The target was a DUF4174 domain-containing protein from Rhodobacterales.

Target sequence: MLKTLIAVLTVIAVPAAAQDDPLAEYLWVARPVIVFADSPRDPRVVEQIAAFEQAERDLEDRDVIVIIDTDADSALRDRFHPRDFQLVLIGKDGEVKYRKPDPVPIRELTRVIDRTPLRQDELRAERALRLQEYANPVAE

Starting minibinder sequence: MSAIGQFILQVGDLVYAVLTVGGVRVLFPAASISEAYRMIRRVLRWYRENPDEFDAMSDAEKLEAIREAASR

Co-folded model of the target and the binder:
């Protein structure tokens, strides 16, 4: 007796243009940090992953999404054309902010992010909201 | 430090959300980078709602909580 199943089909009608850029849904939402290598066992990948894992809160505070890409045919490789090990940081505006062929400490990534105009705006908005909460407007 | 490490791994045609607790990595297969990202976000949101409770769990309890949160 077969109970299944079926399928569902989610058919969804997603517009094809939106599916051509694998990073499109992160635009204005997250900062991709992509690490390209030939194998997840590459010692440079192992080193870099350990650094990411020890700094999760700093990365989360900056909306960083880490992607380790060891697929030789990935769509990301069609866009960035990496050779061997390469780390690429993409801003929330979709532009490359940093690219390096070696592992990097997370403080270097956060420093690059923190100097961008958008990050400066984010920090300024956070401070303004905090000051407004502190200064009770009804007392005036 | 961070209680839960995380990253997305793409190997061949396969994509995994990878979550690390206590030095153990747990891989959750995903159909896309977007799905892997959403699994990771669900786990981190759950952790932020329950950080002291999570930190008090044993490693086995932590892994089960992560597996359950990722599956939502």
């Amino acid at each position: 007796m077969l109970k299944t199943l079926i399928a569902v089909l989610t058919v969804i009608a997603v517009p094809a243009a939106a599916q051509d850029d694998p990073l499109a849904e992160y635009l204005w939402v997250a900062r991709p940090v992509i690490v390209f290598a030939d194998s997840p066992r590459d010692p440079r990948v192992v080193e870099q992953i350990a650094a990411f894992e020890q700094a999760e809160r700093d990365l989360e505070d900056r909306d960083v999404i880490v992607i380790i890409d060891t697929d030789a045919d990935s769509a990301l490789r069609d866009r960035f054309h990496p050779r061997d090990f390469q780390l690429v940081l993409i801003g929330k505006d979709g532009e490359v902010k940093y690219r390096k062929p070696d592992p990097v400490p997370i403080r270097e990534l956060t420093r690059v992010i923190d100097r961008t105009p958008l990050r400066q705006d984010e920090l300024r908005a956070e401070r303004a909201l905090r000051l407004q909460e502190y200064a009770n407007p009804v007392a005036e | 430090m961070s209680a839960i490490g995380q990253f997305i791994l793409q190997v061949g045609d396969l994509v995994y959300a990878v979550l690390t607790v206590g030095g153990v990595r747990v891989l959750f297969p995903a159909a896309s980078i977007s799905e892997a990202y959403r699994m990771i976000r669900r786990v981190l949101r759950w952790y932020r709602e329950n950080p002291d409770e999570f930190d008090a769990m044993s490693d086995a309890e932590k892994l089960e909580a992560i597996r359950e949160a990722a599956s939502r």

All structures and binding outcomes described here were predicted computationally rather than measured.

The first candidate carried R25→V in the binder's third strand, and predicted affinity decreased sharply. R25 had formed a salt bridge with target E53, whereas the valine variant could not be placed reliably on the target. A short, uncharged side chain cannot replace that ion pair, which probably contributed to the loss.

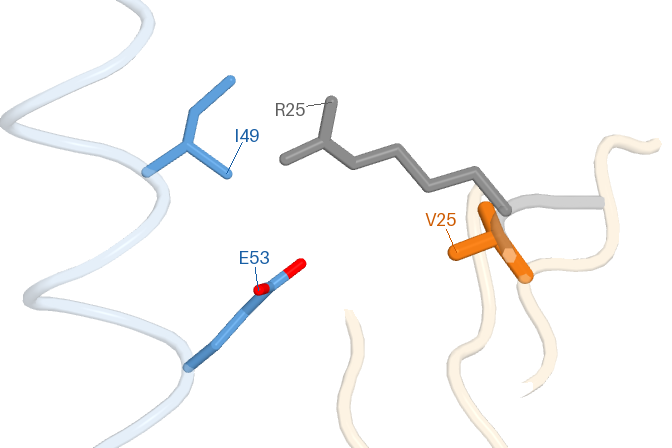
R25→V near target I49 and E53, with the old side chain gray, the new one orange and target residues blue. Only one of the repeated predictions is pictured each time, with dashes for its possible hydrogen bonds; a bond that most other predictions lack is treated as absent in the text.

Combining S2→N and I4→Q in the binder's opening loop with R25→L also greatly decreased predicted affinity. S2 had rested against target E56, which I4 only grazed. No dependable complex emerged; removal of the R25 salt bridge was a plausible cause, but the substitutions were not separated.

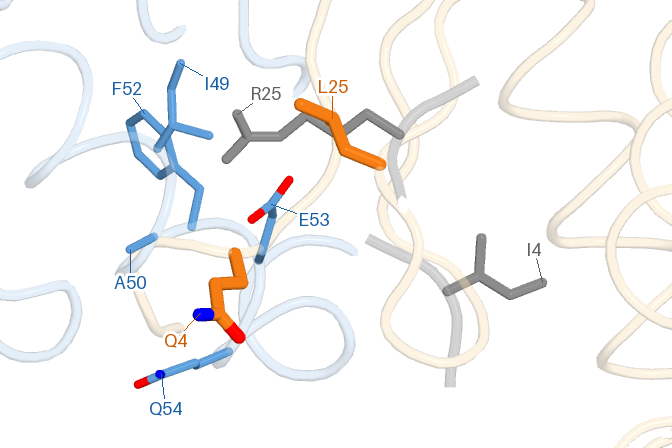
R25→L and I4→Q overlaid on the earlier pose, near target I49, F52 and E53.

With Q10→N in the first strand, predicted affinity increased. The shorter amide kept the backbone hydrogen bonds to target I68 and T70 and added a hydrogen bond to D69, suggesting a better fit beside the paired strands. This candidate became the best design so far.

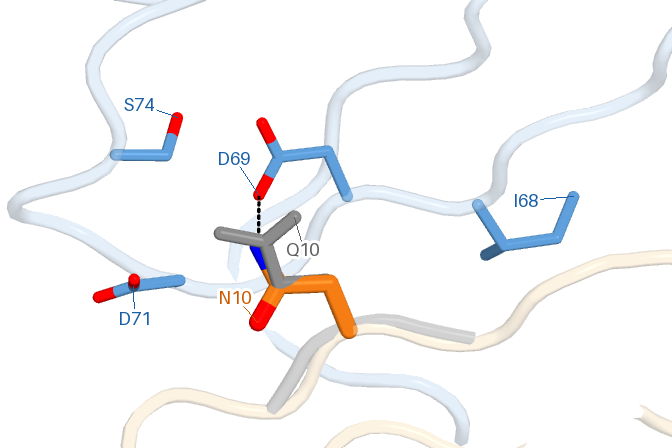
Q10→N beside target I68, D69, D71 and S74.

Adding M1→E, R25→F and S34→M to that design caused a large decrease in predicted affinity. The original residues had provided, respectively, a backbone hydrogen bond to target R57, the salt bridge to E53 and a hydrogen bond to E25. The variant's placement was uncertain, and no single substitution could be blamed.

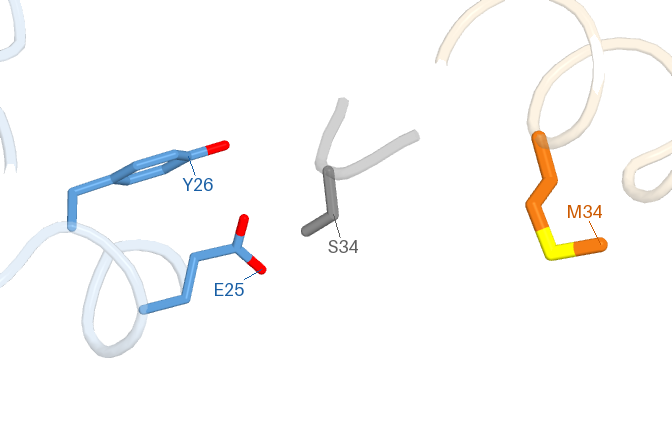
S34→M overlaid on the earlier pose, near target E25 and Y26.

Y37→F, in the first helix, decreased predicted affinity steeply. The tyrosine had lain against target Y26 and I65, but no reliable arrangement was found without its hydroxyl. Since phenylalanine retains the ring, those contacts did not explain the result.

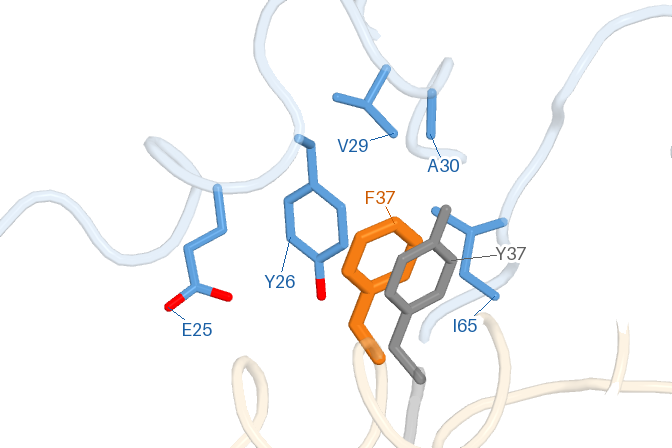
Y37→F among target E25, Y26, V29, A30 and I65.

The loop substitution S2→E produced a large decrease in predicted affinity. S2 had no consistent partner in the best design so far, and the variant had no trustworthy binding mode. Repulsion from this acidic face of the target was possible, though no contact demonstrated it.

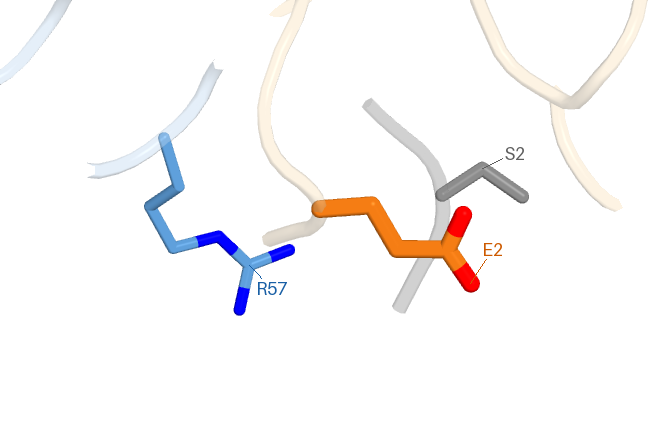
S2→E overlaid on the earlier pose, near target R57.

Predicted affinity decreased markedly with F7→Y in the first strand. Both rings packed against target I49, V66 and I68, and binder I33 gained contact with target L76. A hydroxyl may have been costly in these nonpolar surroundings, but the contacts offered no clear explanation.

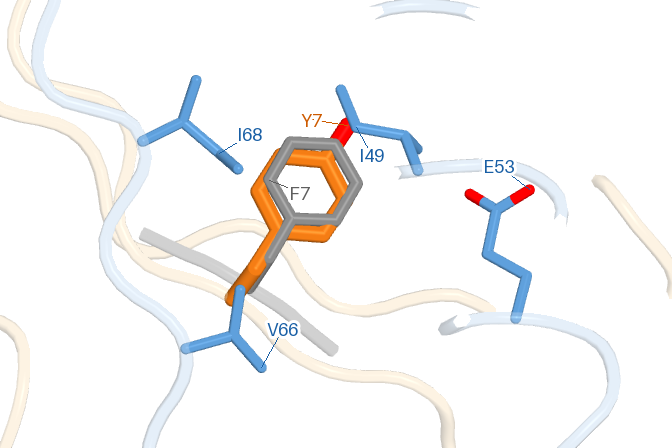
F7→Y beside target I49, E53, V66 and I68.

At the same position, F7→V strongly decreased predicted affinity and left the complex poorly defined. Valine is hydrophobic, but was probably too small to span target I49, V66 and I68 as the ring had done.

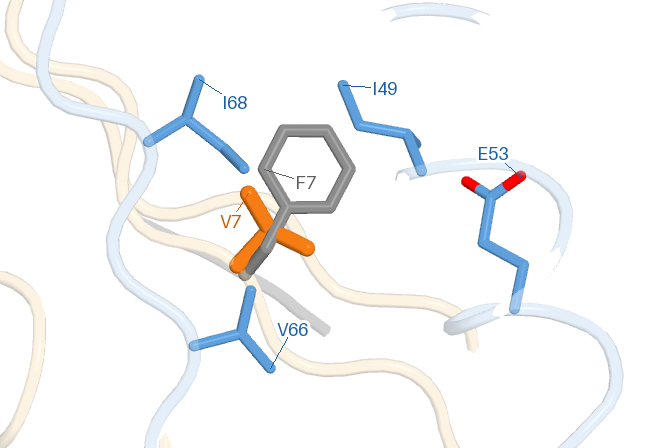
F7→V overlaid on the earlier pose, near target I49, V66 and I68.

The next candidate, T20→Y in the second strand, showed decreased predicted affinity. A hydrogen bond to target E53 gave way to packing against E53 and E56. Binder N10 gained a backbone hydrogen bond with target D71, but binder D13 approached that same acidic residue. The lost polar contact and the charge repulsion may have outweighed the gains.

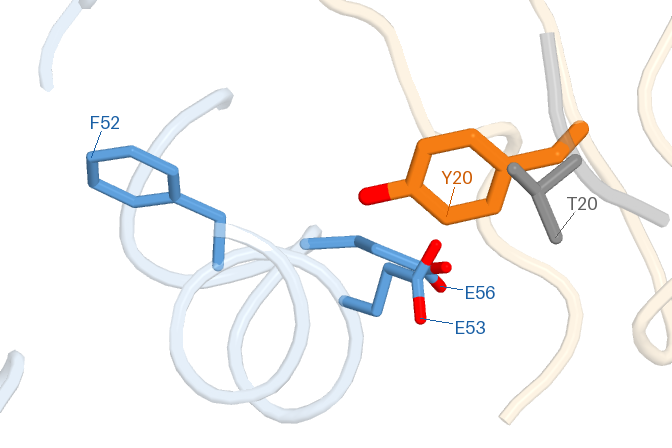
T20→Y beside target F52, E53 and E56.

L44→H in the first helix likewise decreased predicted affinity. Leucine had scarcely reached target E60, whereas histidine packed against it and formed a hydrogen bond. Binder N10 again bonded to target D71, with binder D13 close to that like charge. The added contacts did not account for the decrease.

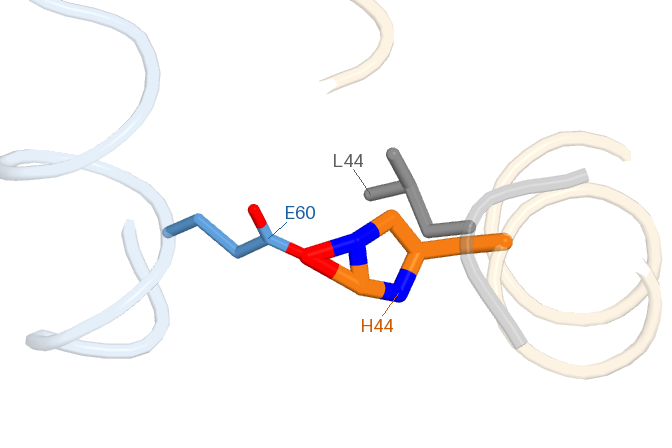
L44→H beside target E60.

F7→D brought a large decrease in predicted affinity, and no credible complex was found. A small, charged side chain replaced the ring that had covered target I49, V66 and I68, and was presumably costly to bury against this hydrophobic patch.

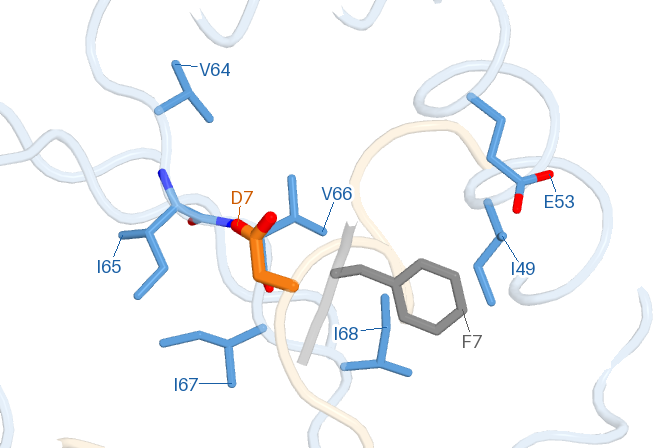
F7→D overlaid on the earlier pose, near target I49, E53, V66 and I68.

When I4→V, F7→Y and Y37→F were introduced together, predicted affinity increased. The binder shifted, and V4 met target E60 through packing and a backbone hydrogen bond. Y7 now lay against target F52, E56 and V66 and hydrogen-bonded to E56, while F37 covered target E25, V29 and A30 as well as Y26 and I65. Binder A3 reached target R57, and binder Q6 and N10 gained backbone pairing with target V66 and D71, although hydrogen bonds to target E53 and E25 were lost.

Both aromatic substitutions had been unfavorable alone, so their value apparently depended on context, perhaps because the shift gave the Y7 hydroxyl a partner. I4→V was never tested alone. All three were carried forward.

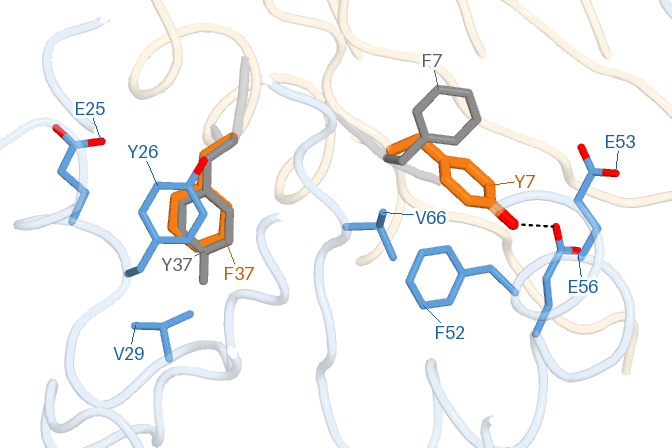
Y37→F and F7→Y near target Y26, V29, F52, E56 and V66, with the old binder overlaid on the new pose.

In the third helix, D59→Q greatly decreased predicted affinity. Neutral glutamine lost the aspartate's salt bridge to target K3 and found no lasting partner. The binder shifted, and its T20 and R25 lost contacts with target L2, T4 and L5, suggesting that the ion pair had helped hold the target's N-terminal segment.

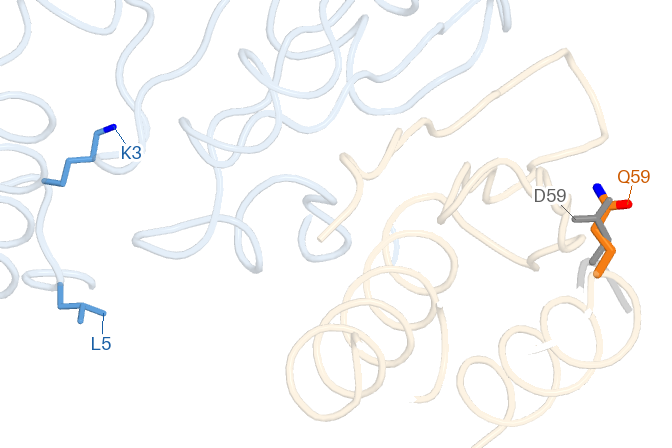
D59→Q near target K3 and L5.

With Y7→G, predicted affinity decreased sharply and the binder's position became uncertain. Glycine has no side chain to replace the packing against target F52, E56 and V66 or the hydrogen bond to E56, and its flexibility may also have loosened the strand.

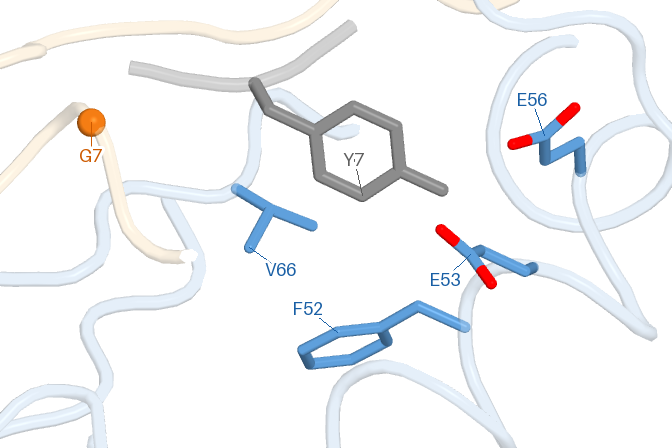
Y7→G overlaid on the earlier pose, near target F52, E56 and V66.

The reversion N10→Q caused a large decrease in predicted affinity. Asparagine had paired with the backbone of target I68, T70 and D71 while touching and hydrogen-bonding to D69. The variant could not be placed reliably, again suggesting that glutamine was too long here.

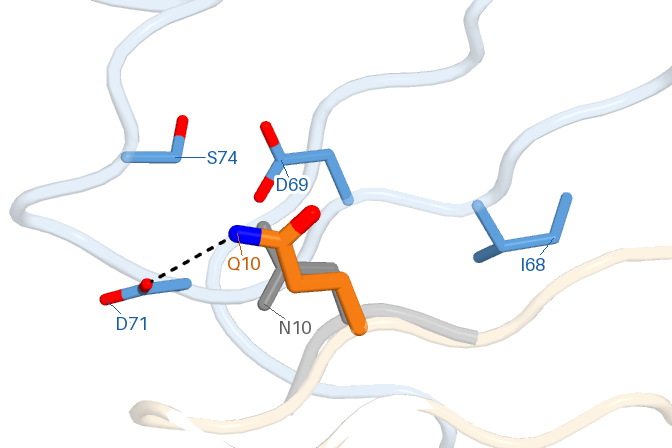
N10→Q beside target I68, D69, D71 and S74.

A candidate combining A31→L in a loop with F37→G and R38→I in the first helix had greatly decreased predicted affinity. Unlike alanine, L31 reached target V14, but G37 only brushed target Y26 and I65, and I38 lost the arginine's packing and salt bridge with target E25. Contacts also rearranged at binder A3, V4 and Y7. Losing the ring and the charge probably outweighed any gain, though neither was isolated.

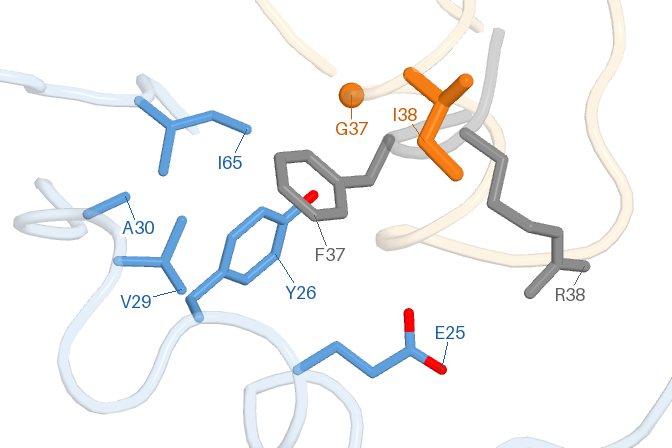
F37→G and R38→I near target E25, Y26, V29, A30 and I65.

V24→S, in the third strand, strongly decreased predicted affinity. Valine had rested against target L5, whereas the small, polar serine made no consistent contact. The binder shifted, losing the contacts of its V4 and Q6 with target E60 and V66, so the effect apparently spread beyond one hydrophobic pair.

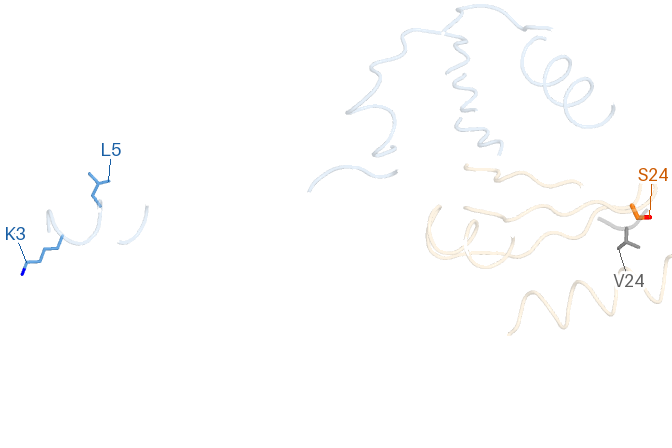
V24→S near target K3 and L5.

After the loop substitution D13→R, predicted affinity decreased steeply. D13 had no regular partner in the best design so far. Arginine might have been expected to attract target D71, but it only grazed target A7 in a different binding mode, a change that the contacts did not explain.

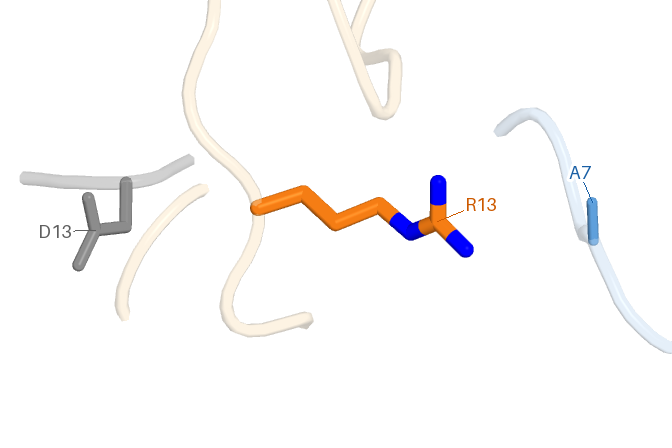
D13→R near target A7, with the old binder overlaid on the new pose.

I33→L in the first helix increased predicted affinity. Leucine kept the backbone hydrogen bond to target Y26 and the contact with L76, but packed against P22 in place of Y26 and I67. Binder I8 now met target Y26 and binder S34 met target E25, while contacts with target L2, T4 and L5 were lost. Leucine's different branching may have let the helix settle more closely, and the substitution was kept.

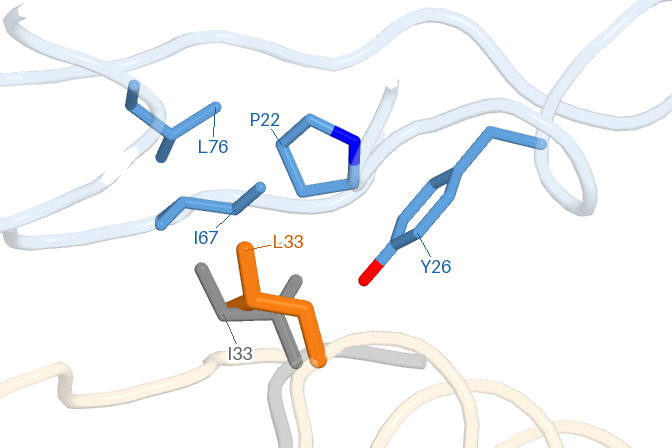
I33→L among target P22, Y26, I67 and L76.

This candidate was the best overall, carrying I4→V, F7→Y, Q10→N, I33→L and Y37→F. Its predicted affinity was far higher than that of the starting design, and its interface was modelled with confidence.

Final minibinder sequence: MSAVGQYILNVGDLVYAVLTVGGVRVLFPAASLSEAFRMIRRVLRWYRENPDEFDAMSDAEKLEAIREAASR

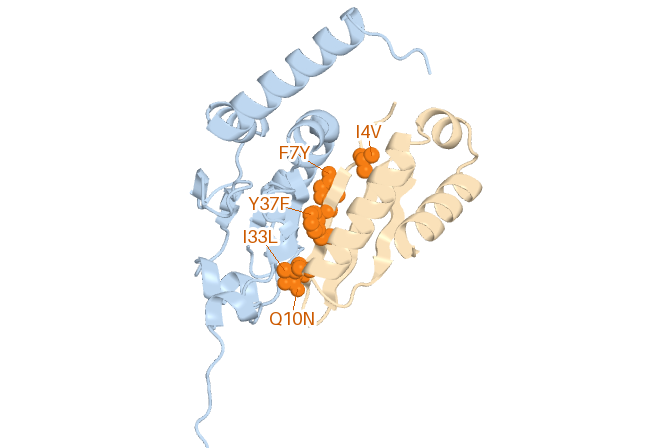
The final complex, with the target pale blue, the binder pale orange and side chains that differ from the start as orange spheres.

The predictions favored a binder whose first strand paired with the target backbone from V66 to D71 through positions 6, 8 and 10, with hydrophobic I8 against target I65 and I67 and asparagine at 10 beside target D69. They also favored aromatic rings at binder positions 7 and 37, over target V66 and over Y26 and I65 respectively, although Y7 and F37 were preferred only in combination with each other and V4. Leucine at 33 suited target P22 and L76. Around this core, binder R25, R38 and R48 formed salt bridges with target E53, E25 and E60, and small, polar T20 supplied a hydrogen bond.

The predictions disfavored small or charged residues at binder position 7, hydrophobic replacements for R25, tyrosine at 20, histidine at 44, glutamate at 2 and arginine at 13. They also favored retaining binder V24 and D59, even though their contacts with the target's N-terminal segment were absent from the final interface.